# A minibinder against an archaeal methyltransferase domain

A cysteine marks the site studied on this archaeal methyltransferase type 11 domain-containing protein. It lies in a β-strand whose backbone is open to pairing, between a helix rich in basic residues and a largely hydrophobic patch. All structures and outcomes described here are model predictions, and experiments might show different effects on binding.

Target sequence: MSLSYDLIAEAYDELYGEEQEAKHREAVRAAPPGQGPVLDAGCGTGLLAKLIDAYYVGLDKSLPMLKKAREKVRNRLADLVCADAQKMPFRPQAFTTIYSITVVHEAPNLTREALTTLKEGGHLAITLLKKRREMLPHILRQLPNPKVIDEDLKDLIIIGRKA

Starting binder, 82 residues: MSEDERFEELFEKAERVLKRLKELGIEVQGIIIRPDPDPGNPPEIIVVAPPEDEARVRREARKEDPNAKVTSILDLRFVEEE

This is the structural model for those sequences.
């Protein structure tokens, strides 16, 4: 393997990570987390946690994913919840902000569940793969006064606010 | 036992709890693995189950983790009061 191939592979890995971080940063910019608690619905390996300065709750249906997410929540106030985002186990009005990053296509009822557990005045940020844009009307119908943000990303960012 | 080994063991216990409940046909809303940022409060497992099933779920979960807790709705740790 030539040196140029190794450098290309490293640059690709670094760029790949930067792309993932970009959509998280845009979601947090558009829907600031507030004082918490913050829900990361479909958190995967917990990459969003690095941007959240408040009590972080990471929910995912995959226990193996949550095991990896533990590394992101070391030495901080956090809970890891293995559950179905379409049947959330939380009290109503528990979170100041809720994020769902690239999950809604697998969990269509997530939006309604999130709105129930979101506090009055809180923000919901949902991202949707642009290649799944056909789902956008379904998401928008569930949100009062939604805002759609179309940046140079693979996802659309949809912001809702609970009155 | 190191903190890493404790968390690994905790995840293994959570897997066994979920497997046991599934094999018995017991539906639960979820299982919480609560990392502990304070050395005085060890990591724990909390199972969320319907109120009518809490006792049964507790008995079965504790066969895999004697310290497992069961609730019908998860109370978050941080509450801001006005």
């Amino acid at each position: 393997m030539s040196l140029s191939y190794d450098l290309i592979a490293e640059a690709y890995d670094e760029l790949y990570g930067e792309e993932q971080e970009a959509k998280h940063r845009e979601a947090v910019r558009a829907a600031p987390p507030g004082q918490g608690p913050v829900l990361d619905a479909g958190c995967g390996t917990g990459l969003l946690a690095k941007l959240i300065d408040a009590y972080y709750v990471g929910l995912d249906k995959s226990l193996p994913m949550l095991k990896k997410a533990r590394e992101k929540v070391r030495n901080r106030l956090a809970d890891l919840v293995c559950a179905d985002a379409q049947k959330m186990p939380f009290r109503p009005q528990a979170f100041t902000t809720i994020y769902s990053i690239t999950v809604v296509h697998e969990a269509p009822n997530l939006t309604r569940e999130a709105l129930t557990t979101l506090k009055e005045g809180g923000h919901l940020a949902i991202t949707l793969l642009k290649k799944r844009r056909e789902m956008l009307p379904h998401i928008l119908r569930q949100l009062p006064n939604p805002k759609v943000i179309d940046e140079d990303l693979k996802d659309l960012i949809i912001i809702g606010r609970k009155a | 036992m190191s903190e890493d080994e404790r968390f690994e063991e905790l995840f293994e216990k959570a897997e066994r709890v979920l497997k046991r409940l599934k094999e018995l046909g017991i539906e639960v809303q979820g299982i919480i693995i609560r990392p502990d940022p304070d050395p005085g409060n060890p990591p724990e497992i909390i199972v969320v189950a319907p109120p009518e099933d809490e006792a049964r779920v507790r008995r079965e979960a504790r066969k895999e983790d004697p310290n497992a807790k069961v609730t019908s709705i998860l109370d978050l740790r941080f509450v801001e009061e006005e």

In the starting model, binder Ile31 and Ile33 formed backbone hydrogen bonds with target Cys82 and Leu80. The binder's first helix lay along the target helix carrying Leu63, Lys67 and Arg70, while its C-terminal loop reached target Tyr55, Pro89 and Phe90. Each step mutated the parent sequence, meaning the highest-ranked binder up to that point, and was compared with it.

## The paired strand and its flanks

Step 1 combined Ile32→Leu, Asp36→Asn and Glu80→Ala, and was computed to be favorable. On the binder's first strand, Leu32 met target Asp79 and Val81 as isoleucine had. In the following loop, Asp36 had lacked a lasting contact, whereas Asn36 hydrogen-bonded to the backbone of target Val73 and Arg76. An amide can donate to backbone carbonyls as a carboxylate cannot, which may have helped, although no mutation was isolated. Binder position 80, near the C-terminus, stayed unengaged. This variant became the parent sequence.

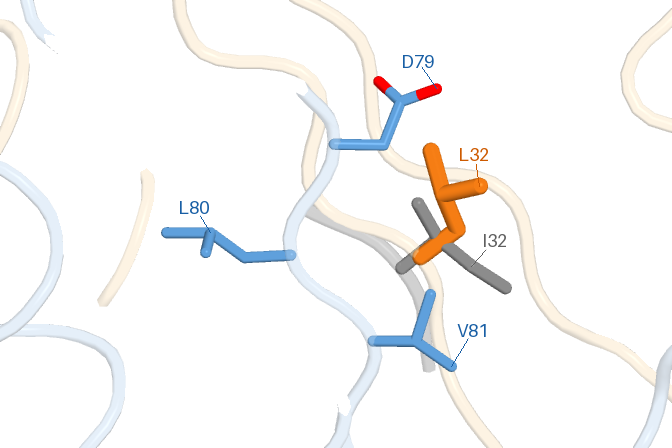
Ile32→Leu beside target Asp79, Leu80 and Val81, with the old side chain in gray, the new one in orange and target residues in blue. The close-ups each come from a single predicted structure, whose polar contacts are dashed; the text counts only contacts that most of the models share.

In step 2, Phe7→Thr, Ile31→Thr and Leu74→Phe together ranked far lower. Helix residue Thr7 still touched target Arg70 and added a hydrogen bond, and Thr31 preserved the pairing with target Cys82. In the C-terminal loop, Phe74 retained leucine's contacts with target Val81, Pro89 and Phe90 but lost the backbone hydrogen bond to target Arg91. The ring may have displaced the loop, though either threonine could also have contributed.

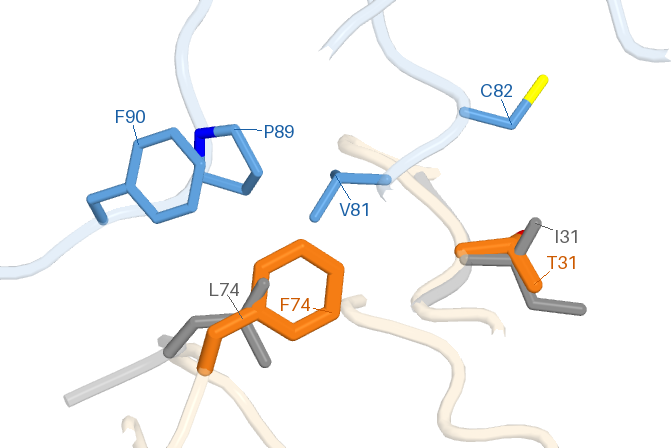
Leu74→Phe and Ile31→Thr with target Val81, Cys82, Pro89 and Phe90.

Phe11→Asp, Ile31→Val and Leu76→Ala, made in step 3, were computed to be unfavorable. Helix residue Asp11 gained a salt bridge to target Arg70 but gave up target Leu63 and Leu66, while Val31 kept the strand pairing. In the C-terminal loop, Leu76 had filled a patch formed by target Pro37, Tyr55, Val57, Phe90 and Phe95; alanine only grazed the proline. Lost hydrophobic burial at either end of the interface was a plausible cause.

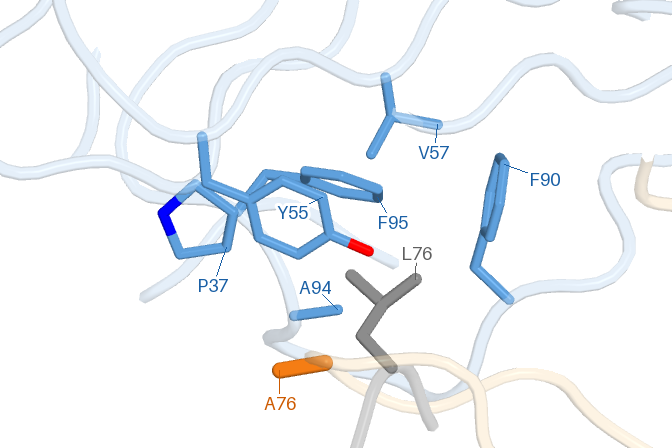
Leu76→Ala with target Pro37, Tyr55, Val57, Phe90, Ala94 and Phe95.

## Around target Pro89 and Phe90

Step 4, Gln29→Ser, left the ranking essentially unchanged, and the parent sequence was kept. This binder strand residue made only glancing contact with target Cys82, Ala83 and Pro89 in either form, so shortening it apparently removed little.

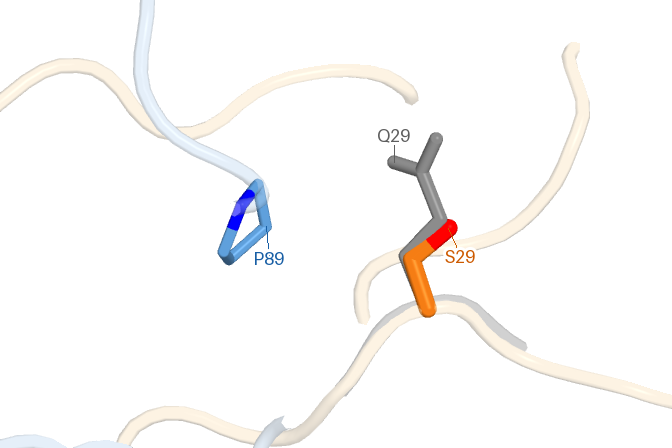
Gln29→Ser near target Pro89.

The single mutation Leu74→Tyr ranked lower in step 5. Tyrosine formed hydrogen bonds with target Tyr55 and Asp79 and stayed against target Phe90. However, it lost the nonpolar contacts with target Val81 and Pro89 and, like phenylalanine, the backbone bond to target Arg91. The position seemed to suit a compact aliphatic side chain that let the loop's backbone sit close to the target.

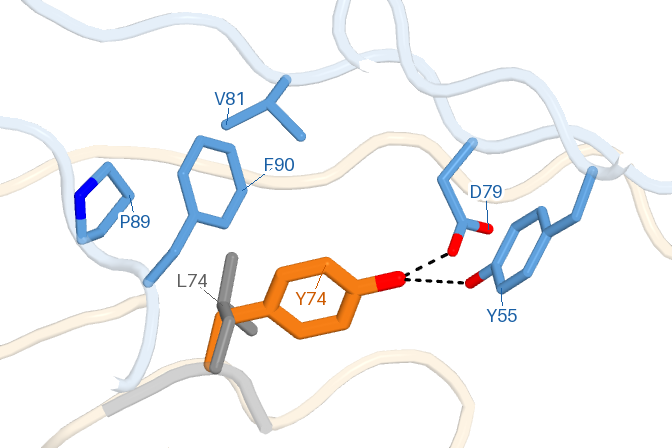
Leu74→Tyr among target Tyr55, Asp79, Val81, Pro89 and Phe90.

For Ile73→Val, in step 6, the computed effect was neutral and the mutation was not retained. Both side chains rested against target Phe90 and Arg91, suggesting that isoleucine's extra carbon added little at this loop position.

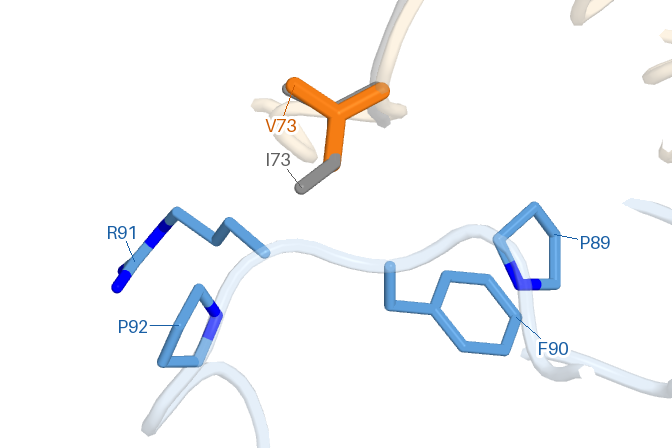
Ile73→Val beside target Pro89, Phe90, Arg91 and Pro92.

## The basic helix and neighboring strand

Step 7 introduced Glu8→His, Phe11→Tyr and Ile73→Ser, which ranked level with the parent sequence and were set aside. In the binder helix, His8 lost the salt bridge to target Lys67, while Tyr11 kept target Leu63 and Lys67 but not Leu66. Ser73 exchanged nonpolar contacts for a hydrogen bond to the backbone of target Arg91. Either the changes were individually mild or their effects canceled.

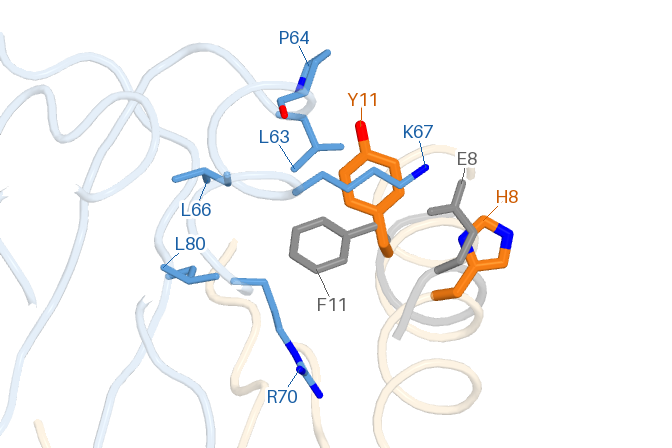
Phe11→Tyr and Glu8→His facing target Leu63, Leu66, Lys67 and Arg70.

Phe7→Arg, Pro35→Leu and Asn36→Phe made no clear difference in step 8 and were not adopted. Arg7 left target Arg70 and brought its positive charge near target Arg74. In the loop after the binder strand, Leu35 picked up target Arg70, and Phe36 replaced asparagine's hydrogen bonds with contacts against target Val73, Arg74 and Asn75. The added surface may have offset the losses, so those hydrogen bonds did not appear indispensable.

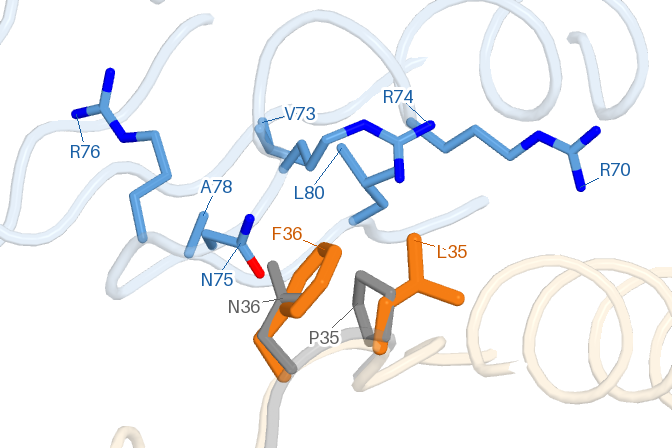
Asn36→Phe and Pro35→Leu with target Arg70, Val73, Arg74, Asn75 and Arg76.

Step 9 made Arg34→His, which was computed to be neutral and was not kept. This strand residue lost its salt bridge to target Asp79 and scarcely reached it afterward. Neighboring binder Pro35 gained contacts with target Arg70, Val73 and Ala78, which may have compensated; alternatively, the ion pair was worth little.

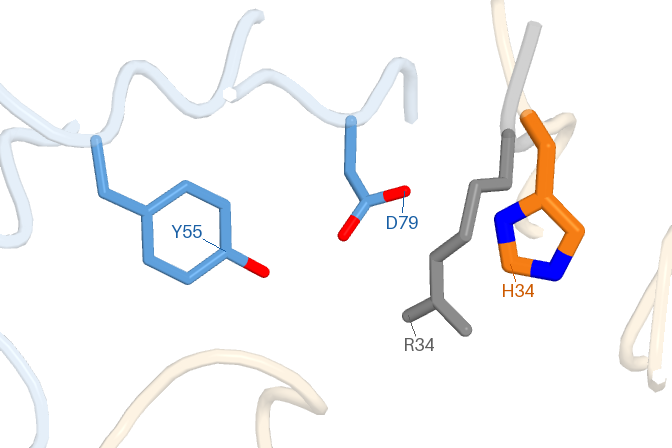
Arg34→His near target Tyr55 and Asp79.

With Glu3→Arg in step 10, the ranking held steady and the parent sequence stood. Near the start of the binder helix, glutamate had only brushed target Arg74, and arginine only brushed target Asn75. Reversing the charge probably mattered little because neither side chain was well engaged.

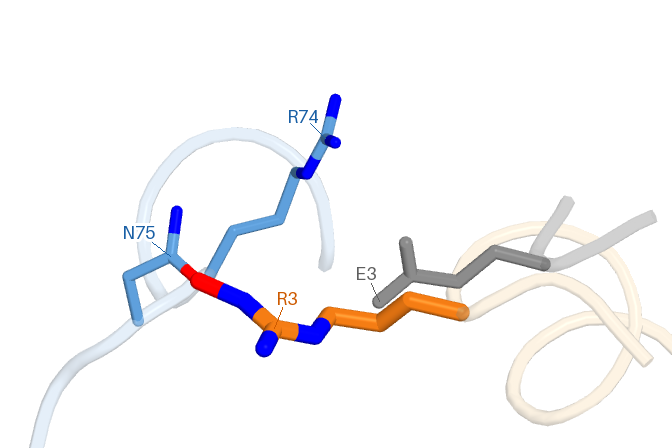
Glu3→Arg near target Arg74 and Asn75.

Step 11, Glu3→Tyr, ranked higher. Where glutamate had hardly made contact, tyrosine lay against target Arg70 and Arg74 and hydrogen-bonded to the backbone of target Arg70. An aromatic ring can stack with arginine side chains while its hydroxyl finds a polar partner, which plausibly explained the gain. Binder Asp4, Phe7 and Asn36 also added contacts, with target Arg70, Leu80 and Asn75 respectively. This variant became the parent sequence.

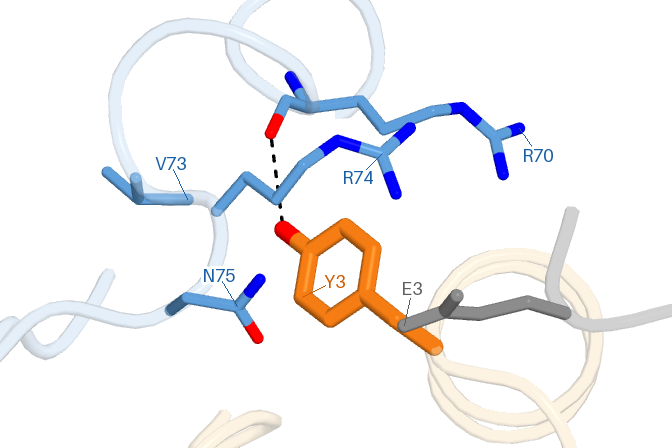
Glu3→Tyr with target Arg70, Val73, Arg74 and Asn75.

## The strand, the hydrophobic patch and adjoining loops

Ile31→Val, made alone in step 12, ranked alongside the new parent sequence and was not carried forward. The hydrogen bond to target Cys82 involved only backbone atoms and persisted, as expected for another β-branched residue. Binder Gln29 lost the hydrogen bonds it made in this parent to the backbone of target Lys87 and Met88, with no evident cost.

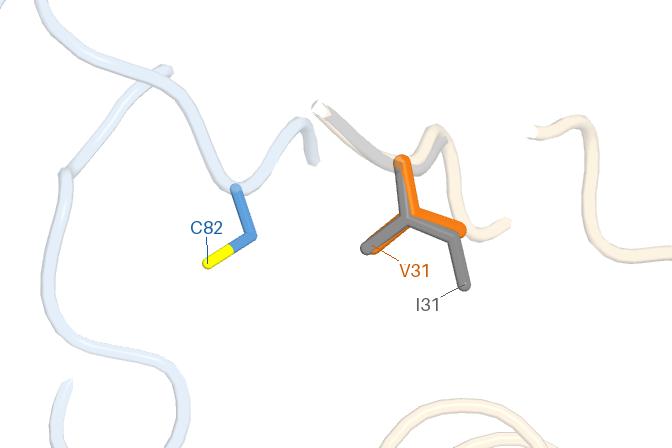
Ile31→Val opposite target Cys82.

In step 13, Leu76→Trp was computed to be neither favorable nor unfavorable, and leucine stayed. Tryptophan covered the same target patch, including Tyr55, Phe90 and Phe95, and added a hydrogen bond to target Asp79. Elsewhere, binder Arg77 came near the similarly charged target Arg91. The patch evidently had room for a larger hydrophobic group without rewarding it.

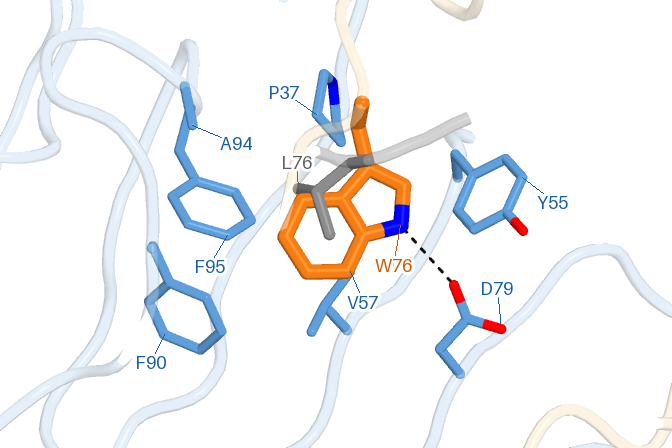
Leu76→Trp against target Pro37, Tyr55, Val57, Asp79, Phe90 and Phe95.

Step 14 joined Asp4→Asn, Phe7→Trp and Leu76→Gln, and the variant ranked lower. Helix residue Asn4 lost the salt bridges to target Arg70 and Arg74. Trp7 shifted from target Lys67 toward Val73 and Asp79, and binder Tyr3 lost its hold on target Arg70. Gln76 left the hydrophobic patch altogether. That echoed the alanine variant, but the changes along the helix could equally have been responsible.

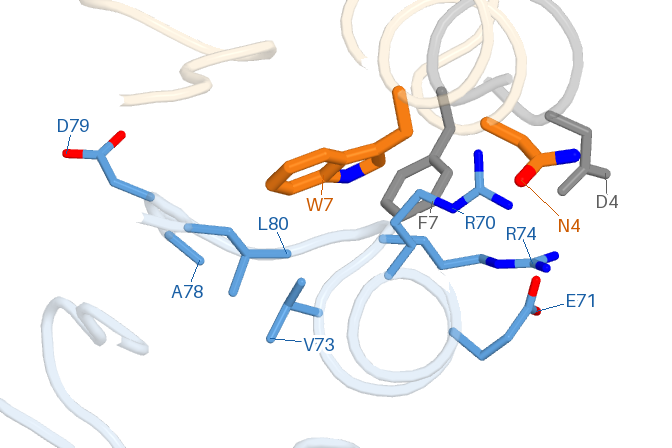
Phe7→Trp and Asp4→Asn with target Arg70, Val73, Arg74, Asp79 and Leu80.

Leu32→Phe, Arg34→Gln and Glu81→Trp were computed to be strongly unfavorable in step 15. Phe32 kept target Asp79 and Val81 and added Leu80, while Gln34 lost target Asp79. Near the C-terminus, Trp81 found no lasting partner, where glutamate had grazed target Gln35. Binder Tyr3 and Asp4 also lost their hydrogen bonds to target Arg70. Since histidine had been tolerated at position 34, the missing salt bridge seemed insufficient to explain so large a drop, and the cause remained unresolved.

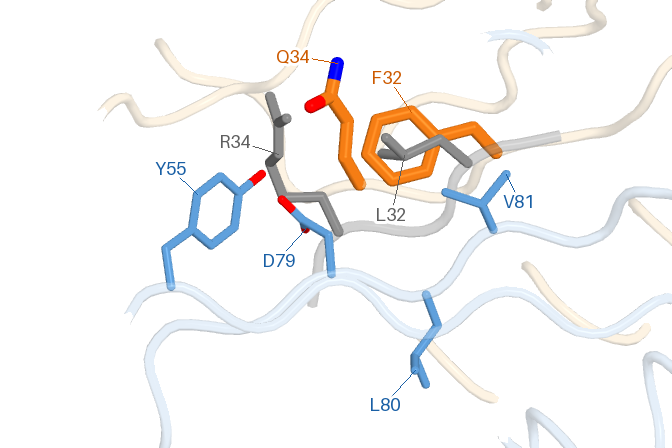
Leu32→Phe and Arg34→Gln with target Tyr55, Asp79, Leu80 and Val81.

Step 16 changed only Pro35→Ala and ranked lower. Proline had no persistent contact in this parent, whereas alanine touched target Ala78 and formed a backbone hydrogen bond with it. Meanwhile, binder Tyr3 and Asp4 lost their hydrogen bonds to target Arg70. The local gain may have come at the expense of the helix's placement. Proline was not necessarily unique, since leucine had been tolerated alongside other mutations in the earlier parent.

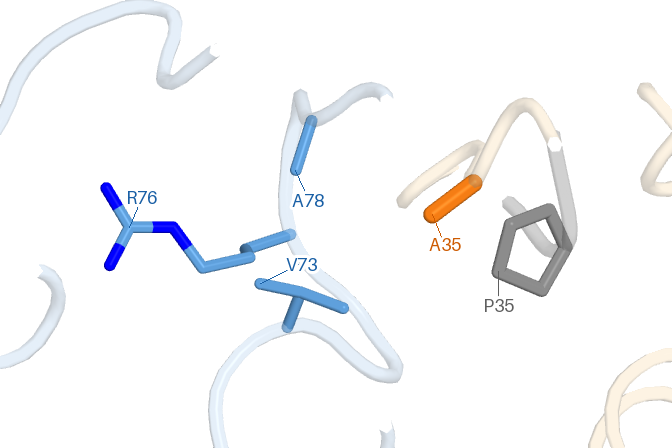
Pro35→Ala near target Val73, Arg76 and Ala78.

In step 17, the combination of Gln29→Lys, Asn36→His and Leu74→Trp ranked far lower. Lys29 lost the hydrogen bonds to target Lys87 and Met88, and His36 those to target Val73, Asn75 and Arg76. Trp74 had no stable target contact at all, forfeiting both the nonpolar contacts and the backbone bonds of leucine. Similar losses at positions 29 and 36 had been tolerated before, which made the tryptophan the likeliest cause without isolating it.

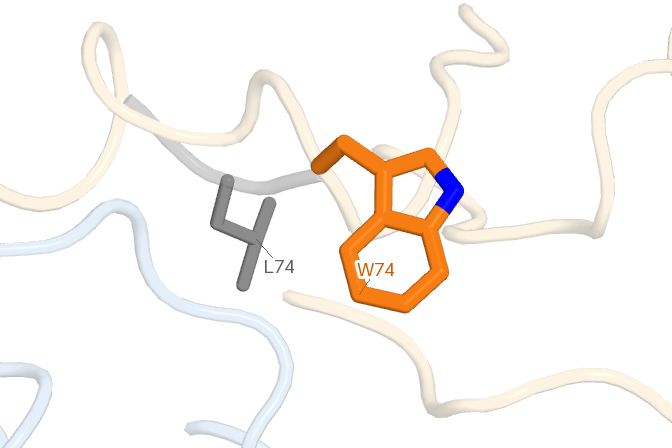
Leu74→Trp, with the old binder superimposed on the new pose and no target residue near enough to be drawn.

Step 18 repeated Ile73→Val, now with binder Tyr3 present, and the ranking again showed no real change. Valine preserved the contacts with target Phe90 and Arg91, although binder Val79 lost touch with target Tyr55. The parent sequence was retained.

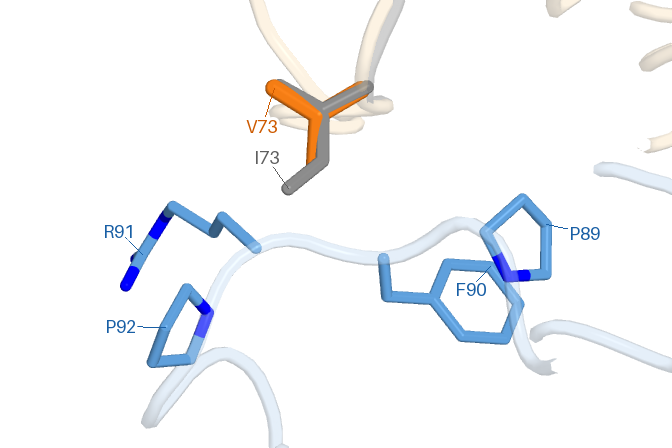
Ile73→Val with target Pro89, Phe90, Arg91 and Pro92.

## The complete interface

The highest-ranked binder was that of step 11, carrying Glu3→Tyr, Ile32→Leu, Asp36→Asn and Glu80→Ala. It ranked far higher than the starting binder, and its interface was predicted with confidence.

Final binder: MSYDERFEELFEKAERVLKRLKELGIEVQGILIRPNPDPGNPPEIIVVAPPEDEARVRREARKEDPNAKVTSILDLRFVAEE

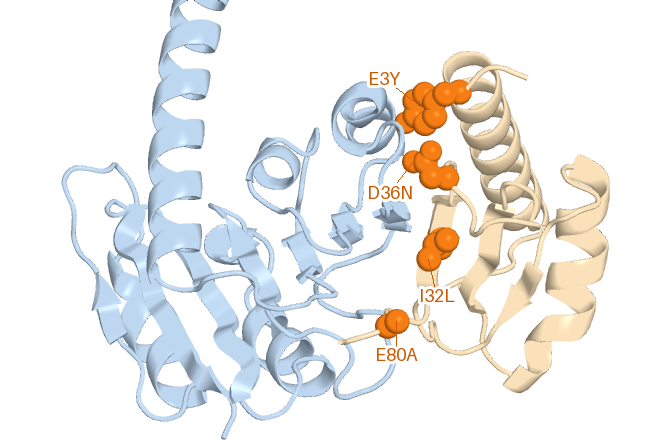
The final complex, with the target in pale blue, the binder in pale orange and side chains that differ from the start as orange spheres.

The predictions favored a binder strand paired with target Leu80 and Cys82 through positions 33 and 31, with isoleucine or valine serving equally at 31. Leu32 and Asn36 belonged to the preferred design, although their separate contributions were unknown. Along the target's basic helix, the clearest gain came from tyrosine at binder position 3, set against target Arg70 and Arg74. The preferred helix also kept an acid at position 4 and aromatic rings at 7 and 11, the latter covering target Leu63, though these were never varied alone.

In the C-terminal loop, the predictions favored leucine at binder position 74, with its backbone bonded to target Pro89 and Arg91. Position 76 suited a sizable hydrophobic residue, leucine or tryptophan, over target Tyr55, Phe90 and Phe95. Positions 29, 34 and 73 accepted some substitution.

The changes to avoid were aromatic residues at binder position 74, alanine at 35 and, less certainly, small or polar residues at 76. New hydrogen bonds were not computed to be favorable when they came with the loss of the loop's fit at position 74 or the helix's hold on target Arg70.